# An antibody Fv against 2-oxoglutarate ferredoxin oxidoreductase subunit delta

The target is the delta subunit of a bacterial 2-oxoglutarate ferredoxin oxidoreductase.

Target sequence: MAQVTFNEERCKGCELCVSVCPKKILRMADRFNSKGYRPAEISDQSQCIGCTFCARMCPDVVIEVYK

Starting heavy (HC) and light (LC) chains, each numbered sequentially: VH: QVQLVQSGAEVKKPGASVKVSCKGSGYDDIYYFMHWVRQAPGQRLEWIGEIFPSNGYTYYNQKFKGRVTLTVDISASTAYMELSSLRSEDTAVYYCAREPFNEEENEPLYVWGQGTLVTVSS VL: DVVMTQSPLSLPVTPGEPASISCRSSQSLLASNGNNYLNWYLQKPGQSPQLLIYGASDRASGVPDRFSGSGSGTDFTLKISRVEAEDVGVYYCMQYLHRPYTFGQGTKVEIK

A model of the two together, with the target as the first chain:
Amino acid sequence: MAQVTFNEERCKGCELCVSVCPKKILRMADRFNSKGYRPAEISDQSQCIGCTFCARMCPDVVIEVYK
Amino acid sequence: QVQLVQSGAEVKKPGASVKVSCKGSGYDDIYYFMHWVRQAPGQRLEWIGEIFPSNGYTYYNQKFKGRVTLTVDISASTAYMELSSLRSEDTAVYYCAREPFNEEENEPLYVWGQGTLVTVSS
Amino acid sequence: DVVMTQSPLSLPVTPGEPASISCRSSQSLLASNGNNYLNWYLQKPGQSPQLLIYGASDRASGVPDRFSGSGSGTDFTLKISRVEAEDVGVYYCMQYLHRPYTFGQGTKVEIK
Repeated sequence: MAQVTFNEERCKGCELCVSVCPKKILRMADRFNSKGYRPAEISDQSQCIGCTFCARMCPDVVIEVYK
Repeated sequence: QVQLVQSGAEVKKPGASVKVSCKGSGYDDIYYFMHWVRQAPGQRLEWIGEIFPSNGYTYYNQKFKGRVTLTVDISASTAYMELSSLRSEDTAVYYCAREPFNEEENEPLYVWGQGTLVTVSS
Repeated sequence: DVVMTQSPLSLPVTPGEPASISCRSSQSLLASNGNNYLNWYLQKPGQSPQLLIYGASDRASGVPDRFSGSGSGTDFTLKISRVEAEDVGVYYCMQYLHRPYTFGQGTKVEIK
């Protein structure tokens, strides 16, 4: 089972990771990080297929994918 | 089964442009990288760039920046590579290669097209 | 750009004997998630490259178990435990951690 982690303080809310998730399980949170951005989060870790597309698209190195 | 079928060989003069097509079959998703790679005669493989069809994102090897454009026609399942201002050094076989992630096998699968020979000669 | 250096560049082999190909990268291919972003390909005469090994050590589907990959960081090895006539061709390593993605020079394996 793949696991996705987020360094929310690096996130600038660009939403690129949401746009590339084939399972459509990423979203922007209803909270703000310390810099005023809505960080990315995952709605259902159990549906992650481990493709790493979100991590590869993120320009701010927010996301790591573990298999 | 996934297949990539490329357009036929091309002969071009220096300064011209070429547009190579890569038609895919056996998949219906838009979440993958399509890579383009070339191989000059007797030389190593050389990565040109990539495109992600779901959002149109591209990245080009700086060696080709300003001369290469990658596009995808999603409705036709066809990727395109256009290379302009051709030189004799651009003579090579050009390949497309698809990088999806297979949910069933949990491994990256790369399928390559058959290659398109582009010859640039005066 | 990450420089990929293969050795040997030419490898004549006798069928049934082992073969080993080295690939070294100028930068680490080990990501923070613990994965190595290194693939091995075989290009048989007149054909497109075919994936043999991904992630440094995982065999692609349909690849015989005589092929194995090992290594981490900057030093990687492809081994063929018993070379068969169908294994003839040029073997390439490729890194896909740092853009632009880059290939080694190739190792030509041929029967002597």

Every structure and outcome here is a computed view of the interface, not a laboratory measurement.

## CDR-H2 and CDR-L1

What happens with HC N55T, HC N106D and LC S32G together? HC Asn55 hydrogen-bonds to target Ser19, HC Asn106 grazes target Ile49 and Lys67, and LC Ser32 hydrogen-bonds to target Glu64. Predicted binding is weaker, so the starting design remains the running best. The mutant has no reliable pose, which leaves the loss of those hydrogen bonds only a possible cause.

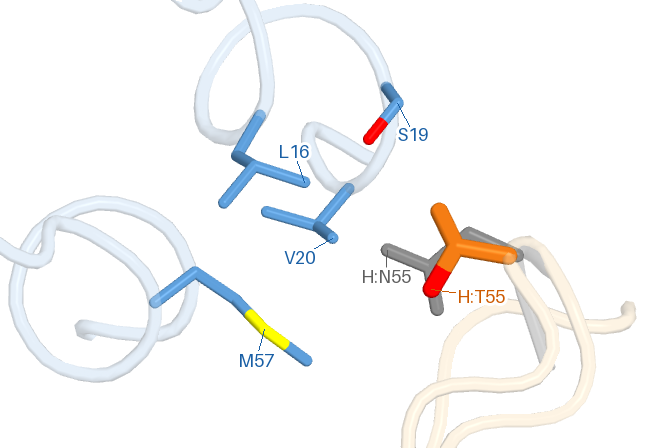
HC N55T laid onto the earlier pose, with the old side chain gray, the new one orange, and target Leu16, Ser19, Val20 and Met57 blue. Throughout, dashed lines are the polar contacts of just the one model drawn; the description keeps to bonds found in a majority of the models.

How about HC N55S with HC F101M and LC N33L? Besides the bond to target Ser19, this involves HC Phe101, lying against target Ile49, Gly50 and Cys51, and LC Asn33, which bonds to the target's Val65 backbone and touches its Tyr66. The set is expected to hurt. Placement is again uncertain, and no single replacement can be blamed.

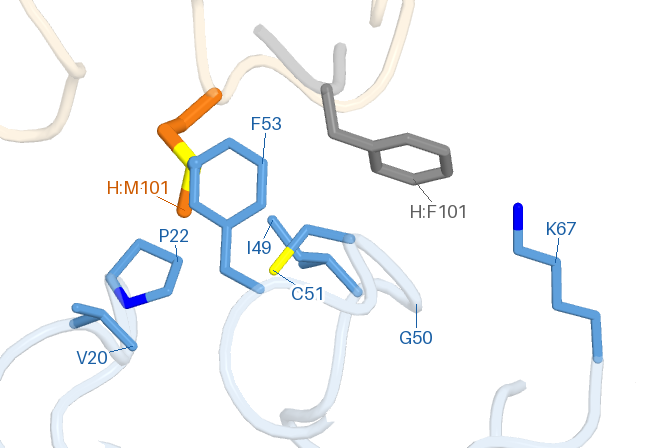
HC F101M near target Ile49, Gly50, Cys51 and Phe53.

What do HC Y32F and LC S32Y do? HC Tyr32 only brushes target Phe53, while LC Ser32 bonds to target Glu64. The pair is predicted to be tolerated, without gain, and is not kept. HC Phe32 stays peripheral and LC Tyr32 rests against target Glu64, suggesting that packing can stand in for that hydrogen bond.

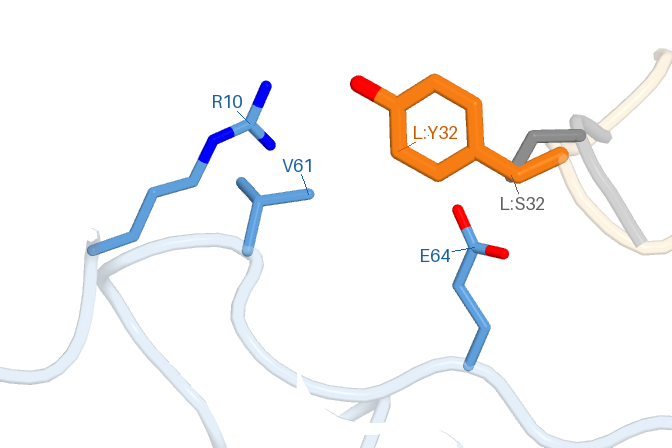
LC S32Y with target Arg10, Val61 and Glu64.

And if LC S32I comes with HC D29S and HC N102D? Of the old residues, only LC Ser32 has a steady partner, target Glu64. This mutant is expected to enhance affinity greatly and becomes the running best. LC Ile32 packs against target Glu64, and HC Asn55 against target Ser19. LC Arg99 no longer sits close to the like charge of target Arg56, though LC Tyr101 loses its bond to that arginine. Reduced repulsion may contribute, but the three replacements cannot be credited separately.

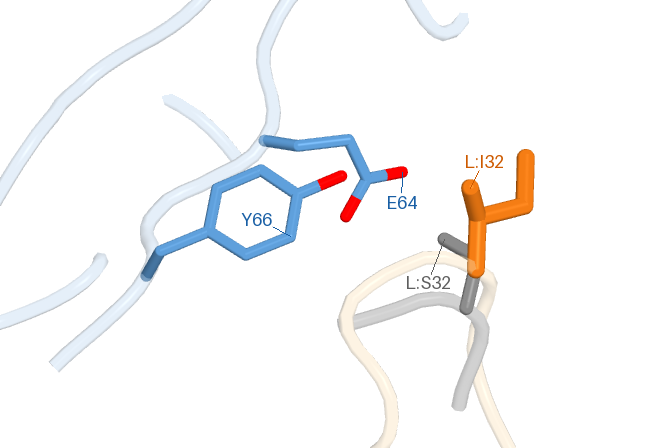
LC S32I beside target Glu64 and Tyr66.

## The heavy-chain aromatics

What follows from HC F33L, HC F52A and LC Y101T? Both phenylalanines touch target Phe53 and Met57. HC Phe52 also meets target Val20, and HC Phe33 meets target Arg56, which LC Tyr101 now just grazes. The combination is computed to be highly unfavorable. No dependable pose emerges, plausibly because smaller side chains leave this hydrophobic patch poorly covered.

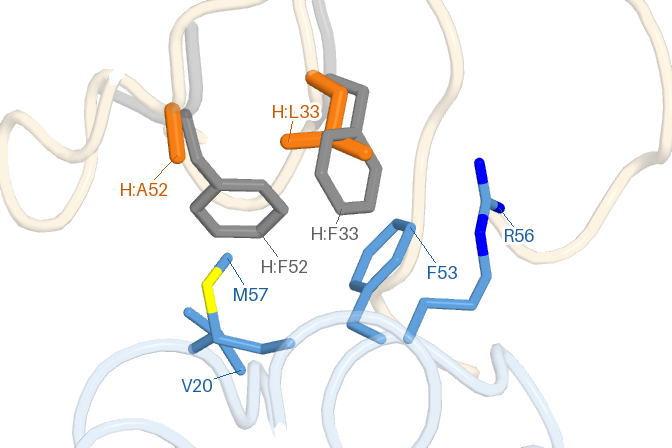
HC F33L and F52A laid onto the earlier pose, with target Val20, Phe53, Arg56 and Met57.

How does the design respond to HC Y31F, E99G and E103V? HC Tyr31 covers target Val20, Cys21 and Pro22. HC Glu99 forms a salt bridge with target Arg56, and HC Glu103 forms one with the target's Lys23 while touching its Ile49. Predicted binding is much weaker. The pose shifts, HC Phe31 retains only target Pro22, and neither HC Gly99 nor HC Val103 makes steady contact. Removing the acidic partners of the target's positive charges is a likely contributor.

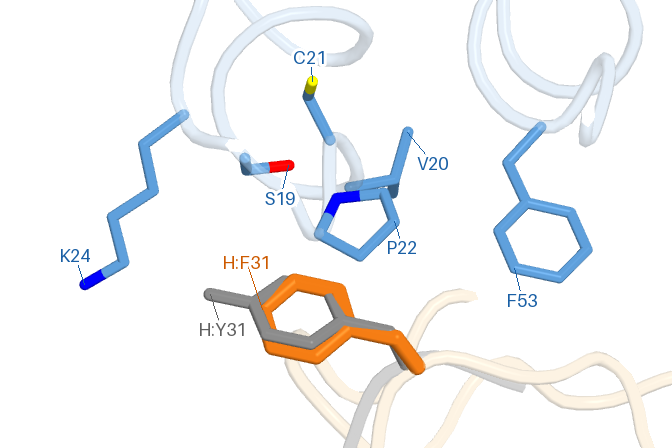
HC Y31F near target Val20, Cys21 and Pro22.

What of HC Y32E with HC F52M? The tyrosine skims target Phe53, and the phenylalanine sits against target Val20, Phe53 and Met57. The pair is predicted to be severely damaging, and the complex cannot be placed confidently. Flexible methionine may substitute poorly for a flat ring, or the new charge may be unwelcome beside a nonpolar surface.

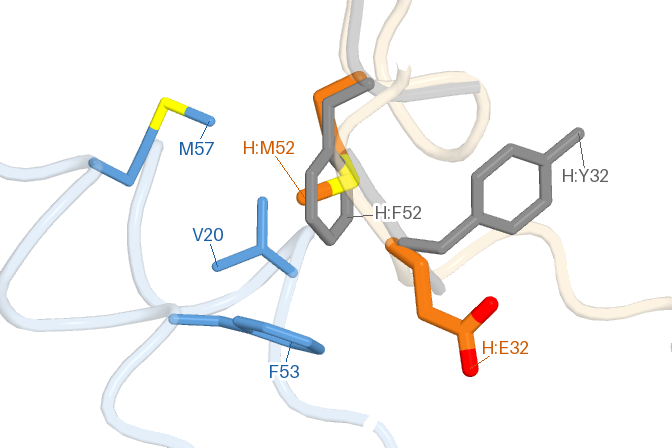
HC F52M and Y32E with target Val20, Phe53 and Met57.

Where do HC Y31H, HC P100L and LC N33E lead? HC Tyr31 spans target Val20 to Pro22, HC Pro100 brushes target Phe53, and LC Asn33 holds target Val65 and Tyr66. Predicted binding is about unchanged, and the running best stands. HC His31 touches target Pro22 and Lys24, HC Leu100 has no steady partner, and LC Glu33 lies along target Glu64 to Tyr66. HC Tyr32 gains packing while HC Phe33 and Phe52 lose some, so the changes may cancel.

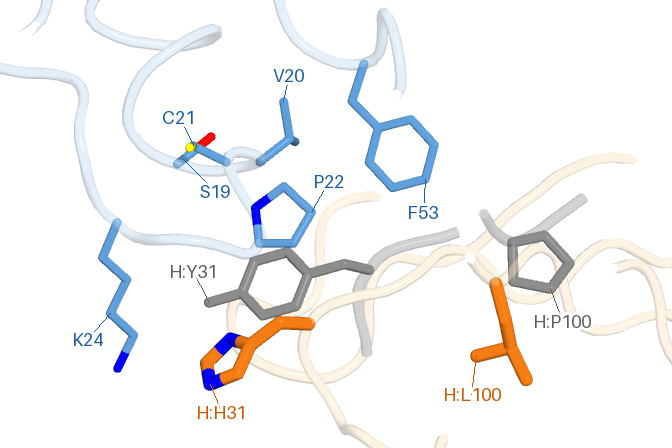
HC Y31H and P100L with target Val20, Pro22, Lys24 and Phe53.

## CDR-H3 and its neighboring loops

What comes of adding a methyl and a hydroxyl, through HC S54T and HC F101Y? HC Ser54 bonds to the backbone of target Ser19, and HC Phe101 contacts target Ile49, Gly50, Cys51 and Phe53. The pair is expected to help, and both enter the running best. HC Thr54 keeps the backbone bond. HC Tyr101 gives up target Phe53 but hydrogen-bonds to target Lys67, as HC Asn106 now does. The gain could come from these bonds or from threonine steadying its loop.

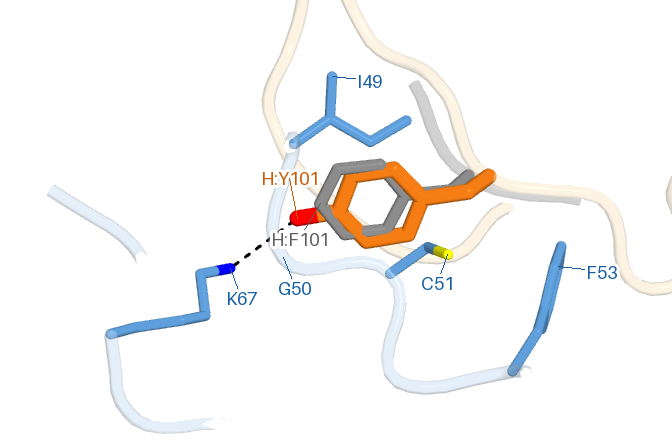
HC F101Y with target Ile49, Gly50, Cys51, Phe53 and Lys67.

How do two isoleucines, HC F52I and LC R99I, fare? HC Phe52 occupies the patch of target Val20, Phe53 and Met57, and LC Arg99 now bonds to the backbone of target Arg56. They are expected to reduce affinity sharply. The antibody docks differently, with HC Ile52 on target Arg56 and LC Ile99 on target Cys51, suggesting that one or both old residues help set its orientation.

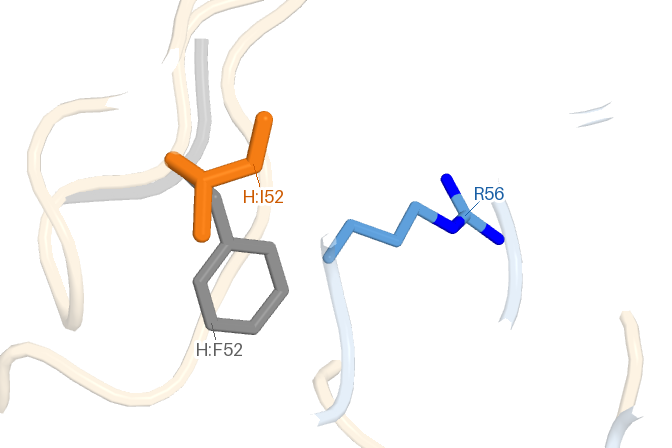
HC F52I beside target Arg56, with the old binder laid onto the new pose.

What if HC Y31N and HC N55Y exchange a ring and an amide? HC Tyr31 lies over target Val20 to Pro22, and HC Asn55 bonds to target Ser19. The exchange is computed to be very unfavorable. With no trustworthy pose, we can only infer that each site prefers its original chemistry.

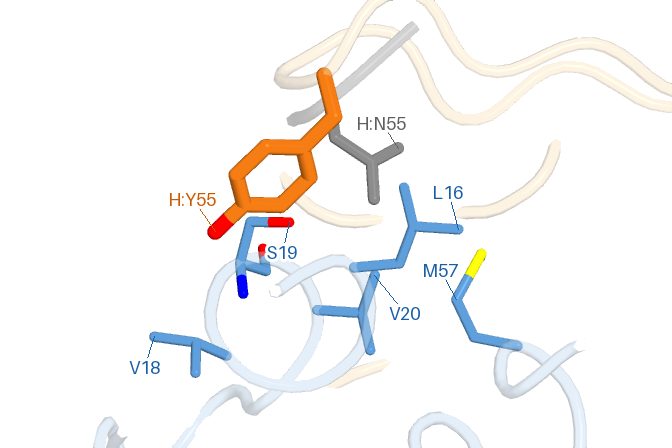
HC N55Y laid onto the earlier pose, near target Leu16, Ser19, Val20 and Met57.

What does HC F33L do when paired with HC N106D? HC Phe33 touches target Phe53, Arg56 and Met57, and HC Asn106 bonds to target Lys67. Predicted binding is far weaker. HC Leu33 no longer reaches target Met57, and HC Tyr31 and Phe52 lose packing, despite new contacts from HC Tyr57 and Tyr59. HC Asp106 hardly meets target Lys67, so opposite charges do not guarantee a salt bridge. Either replacement could be responsible.

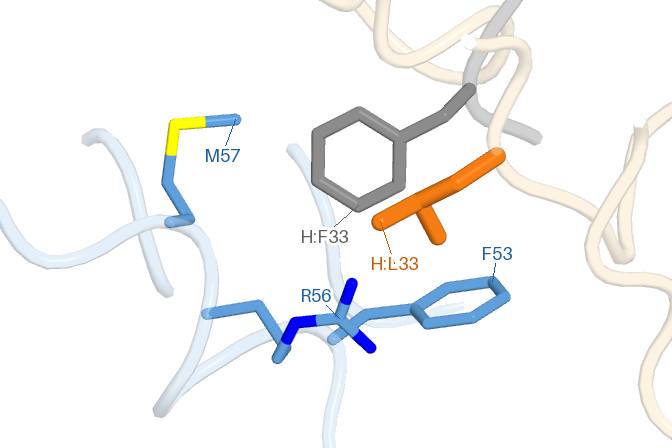
HC F33L with target Phe53, Arg56 and Met57.

What should we expect of HC Y31Q and HC T54W? The tyrosine covers target Val20 to Pro22, next to the threonine's bond with the target's Ser19 backbone. This pair is expected to hurt badly, and no convincing pose is found. A lost ring at one site and added bulk at the other are both plausible causes.

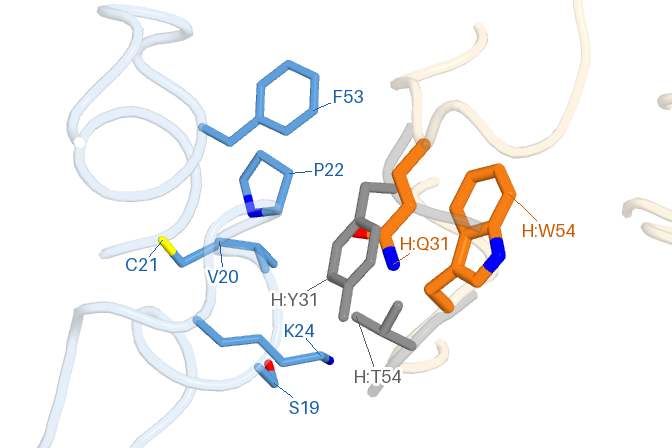
HC Y31Q and T54W near target Ser19, Val20, Cys21 and Pro22.

What happens when the reversal HC Y101F accompanies HC Y110W? HC Tyr101 rests on target Ile49 to Cys51 and bonds to target Lys67, whereas HC Tyr110 has no steady target contact. The mutant is predicted to be advantageous and becomes the running best. HC Phe101 regains target Phe53, and the bonds to target Lys67 vanish, so they appear dispensable. HC Trp110 also stays off the target, and contacts cannot explain any part it plays.

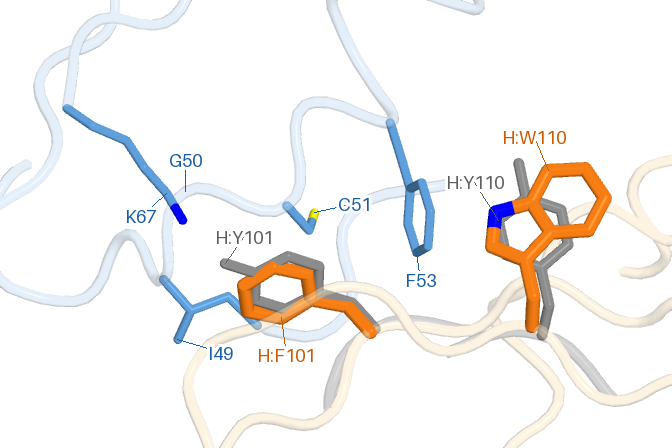
HC Y101F and Y110W with target Ile49, Gly50, Cys51, Phe53 and Lys67.

How do HC T54H, HC E103H and LC I32N compare? HC Thr54 holds the target's Ser19 backbone, HC Glu103 meets its Lys23 and Ile49, and LC Ile32 now only skims its Glu64 and Tyr66. The set is expected to reduce affinity. HC His54 preserves the backbone bond and LC Asn32 bonds to target Glu64, but HC His103 lies against target Ile49 and Phe53 with no salt bridge. HC Phe101 also loses target Ile49 to Cys51, and these losses probably outweigh the new bond.

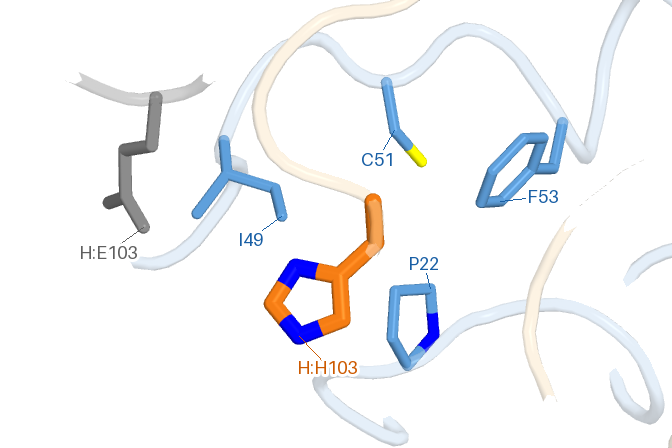
HC E103H with target Pro22, Ile49, Cys51 and Phe53, the old binder laid onto the new pose.

## CDR-H2 and the helix around target Ser19

What is the effect of HC N55V with LC Y101L? HC Asn55 both touches and hydrogen-bonds to target Ser19, while LC Tyr101 grazes target Arg56. The result is computed to be strongly unfavorable. HC Val55 contacts target Leu16, Ser19, Val20 and Met57, and LC Leu101 has no steady partner. Broader packing may not repay the lost hydrogen bond, though the missing LC ring could also matter.

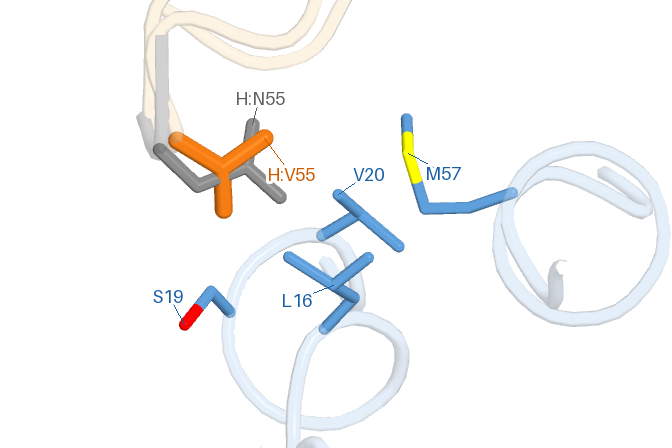
HC N55V among target Leu16, Ser19, Val20 and Met57.

And HC F52Y with HC T54G? The ring sits on target Val20, Phe53 and Met57, and the threonine bonds to the backbone of target Ser19. Predicted binding is much weaker. HC Tyr52 keeps its packing and even bonds to the target's Val20 backbone, but HC Gly54 loses contact and HC Tyr31 leaves target Val20. Glycine may loosen the loop, or the hydroxyl may disturb neighboring packing.

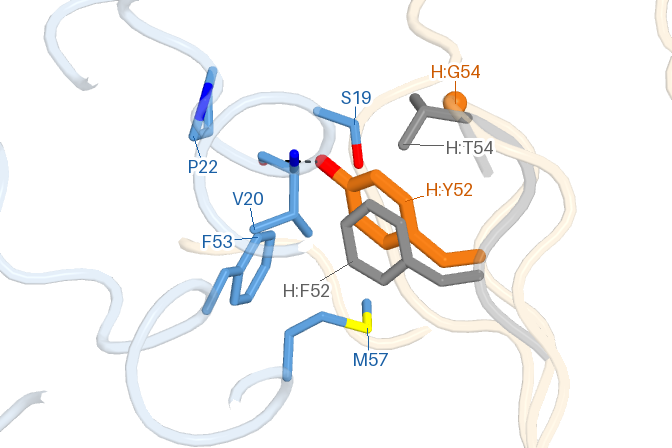
HC F52Y and T54G with target Ser19, Val20, Phe53 and Met57.

What do HC T54F, N55W and Y57V bring? The first two positions bond to target Ser19, and HC Tyr57 leans on target Met57. The trio is predicted to be highly damaging. HC Trp55 still bonds to target Ser19 and HC Val57 still touches target Met57, but HC Phe54 finds no steady partner. HC Glu103 loses its salt bridge to target Lys23, while HC Glu50 gains one to target Arg56, hinting that the bulkier loop disturbs distant contacts.

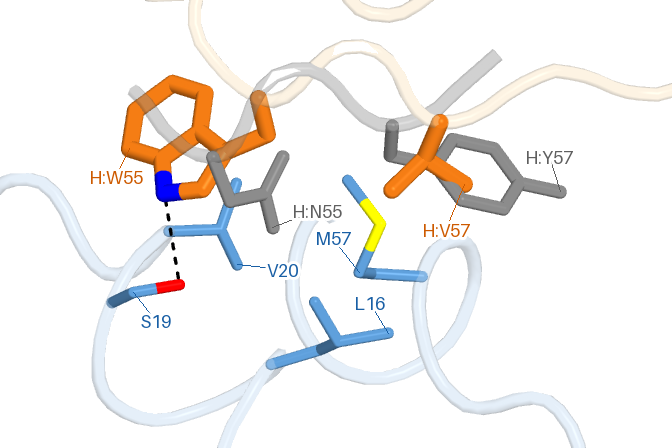
HC N55W and Y57V with target Leu16, Ser19, Val20 and Met57.

## The whole interface

The overall best design carries HC D29S, S54T, N102D and Y110W plus LC S32I, with HC Phe101 restored. Its interface is modelled confidently, and its predicted binding is far stronger than the starting design's.

Final sequence: VH: QVQLVQSGAEVKKPGASVKVSCKGSGYDSIYYFMHWVRQAPGQRLEWIGEIFPTNGYTYYNQKFKGRVTLTVDISASTAYMELSSLRSEDTAVYYCAREPFDEEENEPLWVWGQGTLVTVSS VL: DVVMTQSPLSLPVTPGEPASISCRSSQSLLAINGNNYLNWYLQKPGQSPQLLIYGASDRASGVPDRFSGSGSGTDFTLKISRVEAEDVGVYYCMQYLHRPYTFGQGTKVEIK

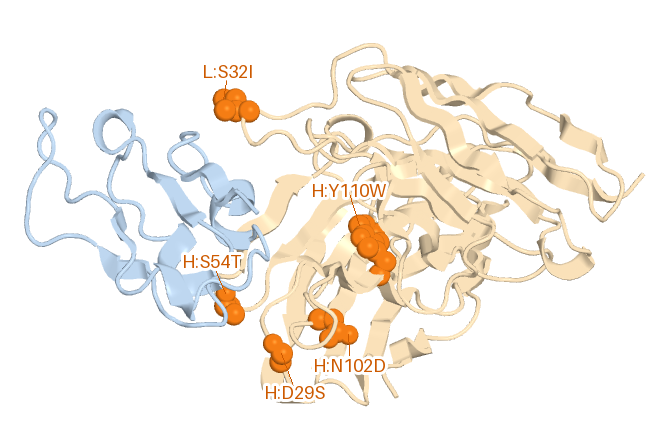
The final complex, with the target pale blue, the binder pale orange and side chains that differ from the start as orange spheres.

So what does this target want? The predictions favor aromatic cover for its nonpolar surface: HC Phe33 and Phe52 over target Phe53 and Met57, HC Tyr57 beside that methionine, a ring at HC 31 over target Pro22, and a ring at HC 101 on target Ile49 to Cys51. Around these they favor compact hydrogen-bonding residues, HC Thr54 and Asn55, at target Ser19, and the acids HC Glu99 and Glu103 opposite target Arg56 and Lys23. Near target Glu64, LC 32 apparently needs no hydrogen bond.

The predictions argue against shrinking the central rings, removing those acids, replacing HC Asn55, or putting glycine or a bulky ring at HC 54. Since every mutant combines replacements, each of these preferences is an inference from the overall pattern.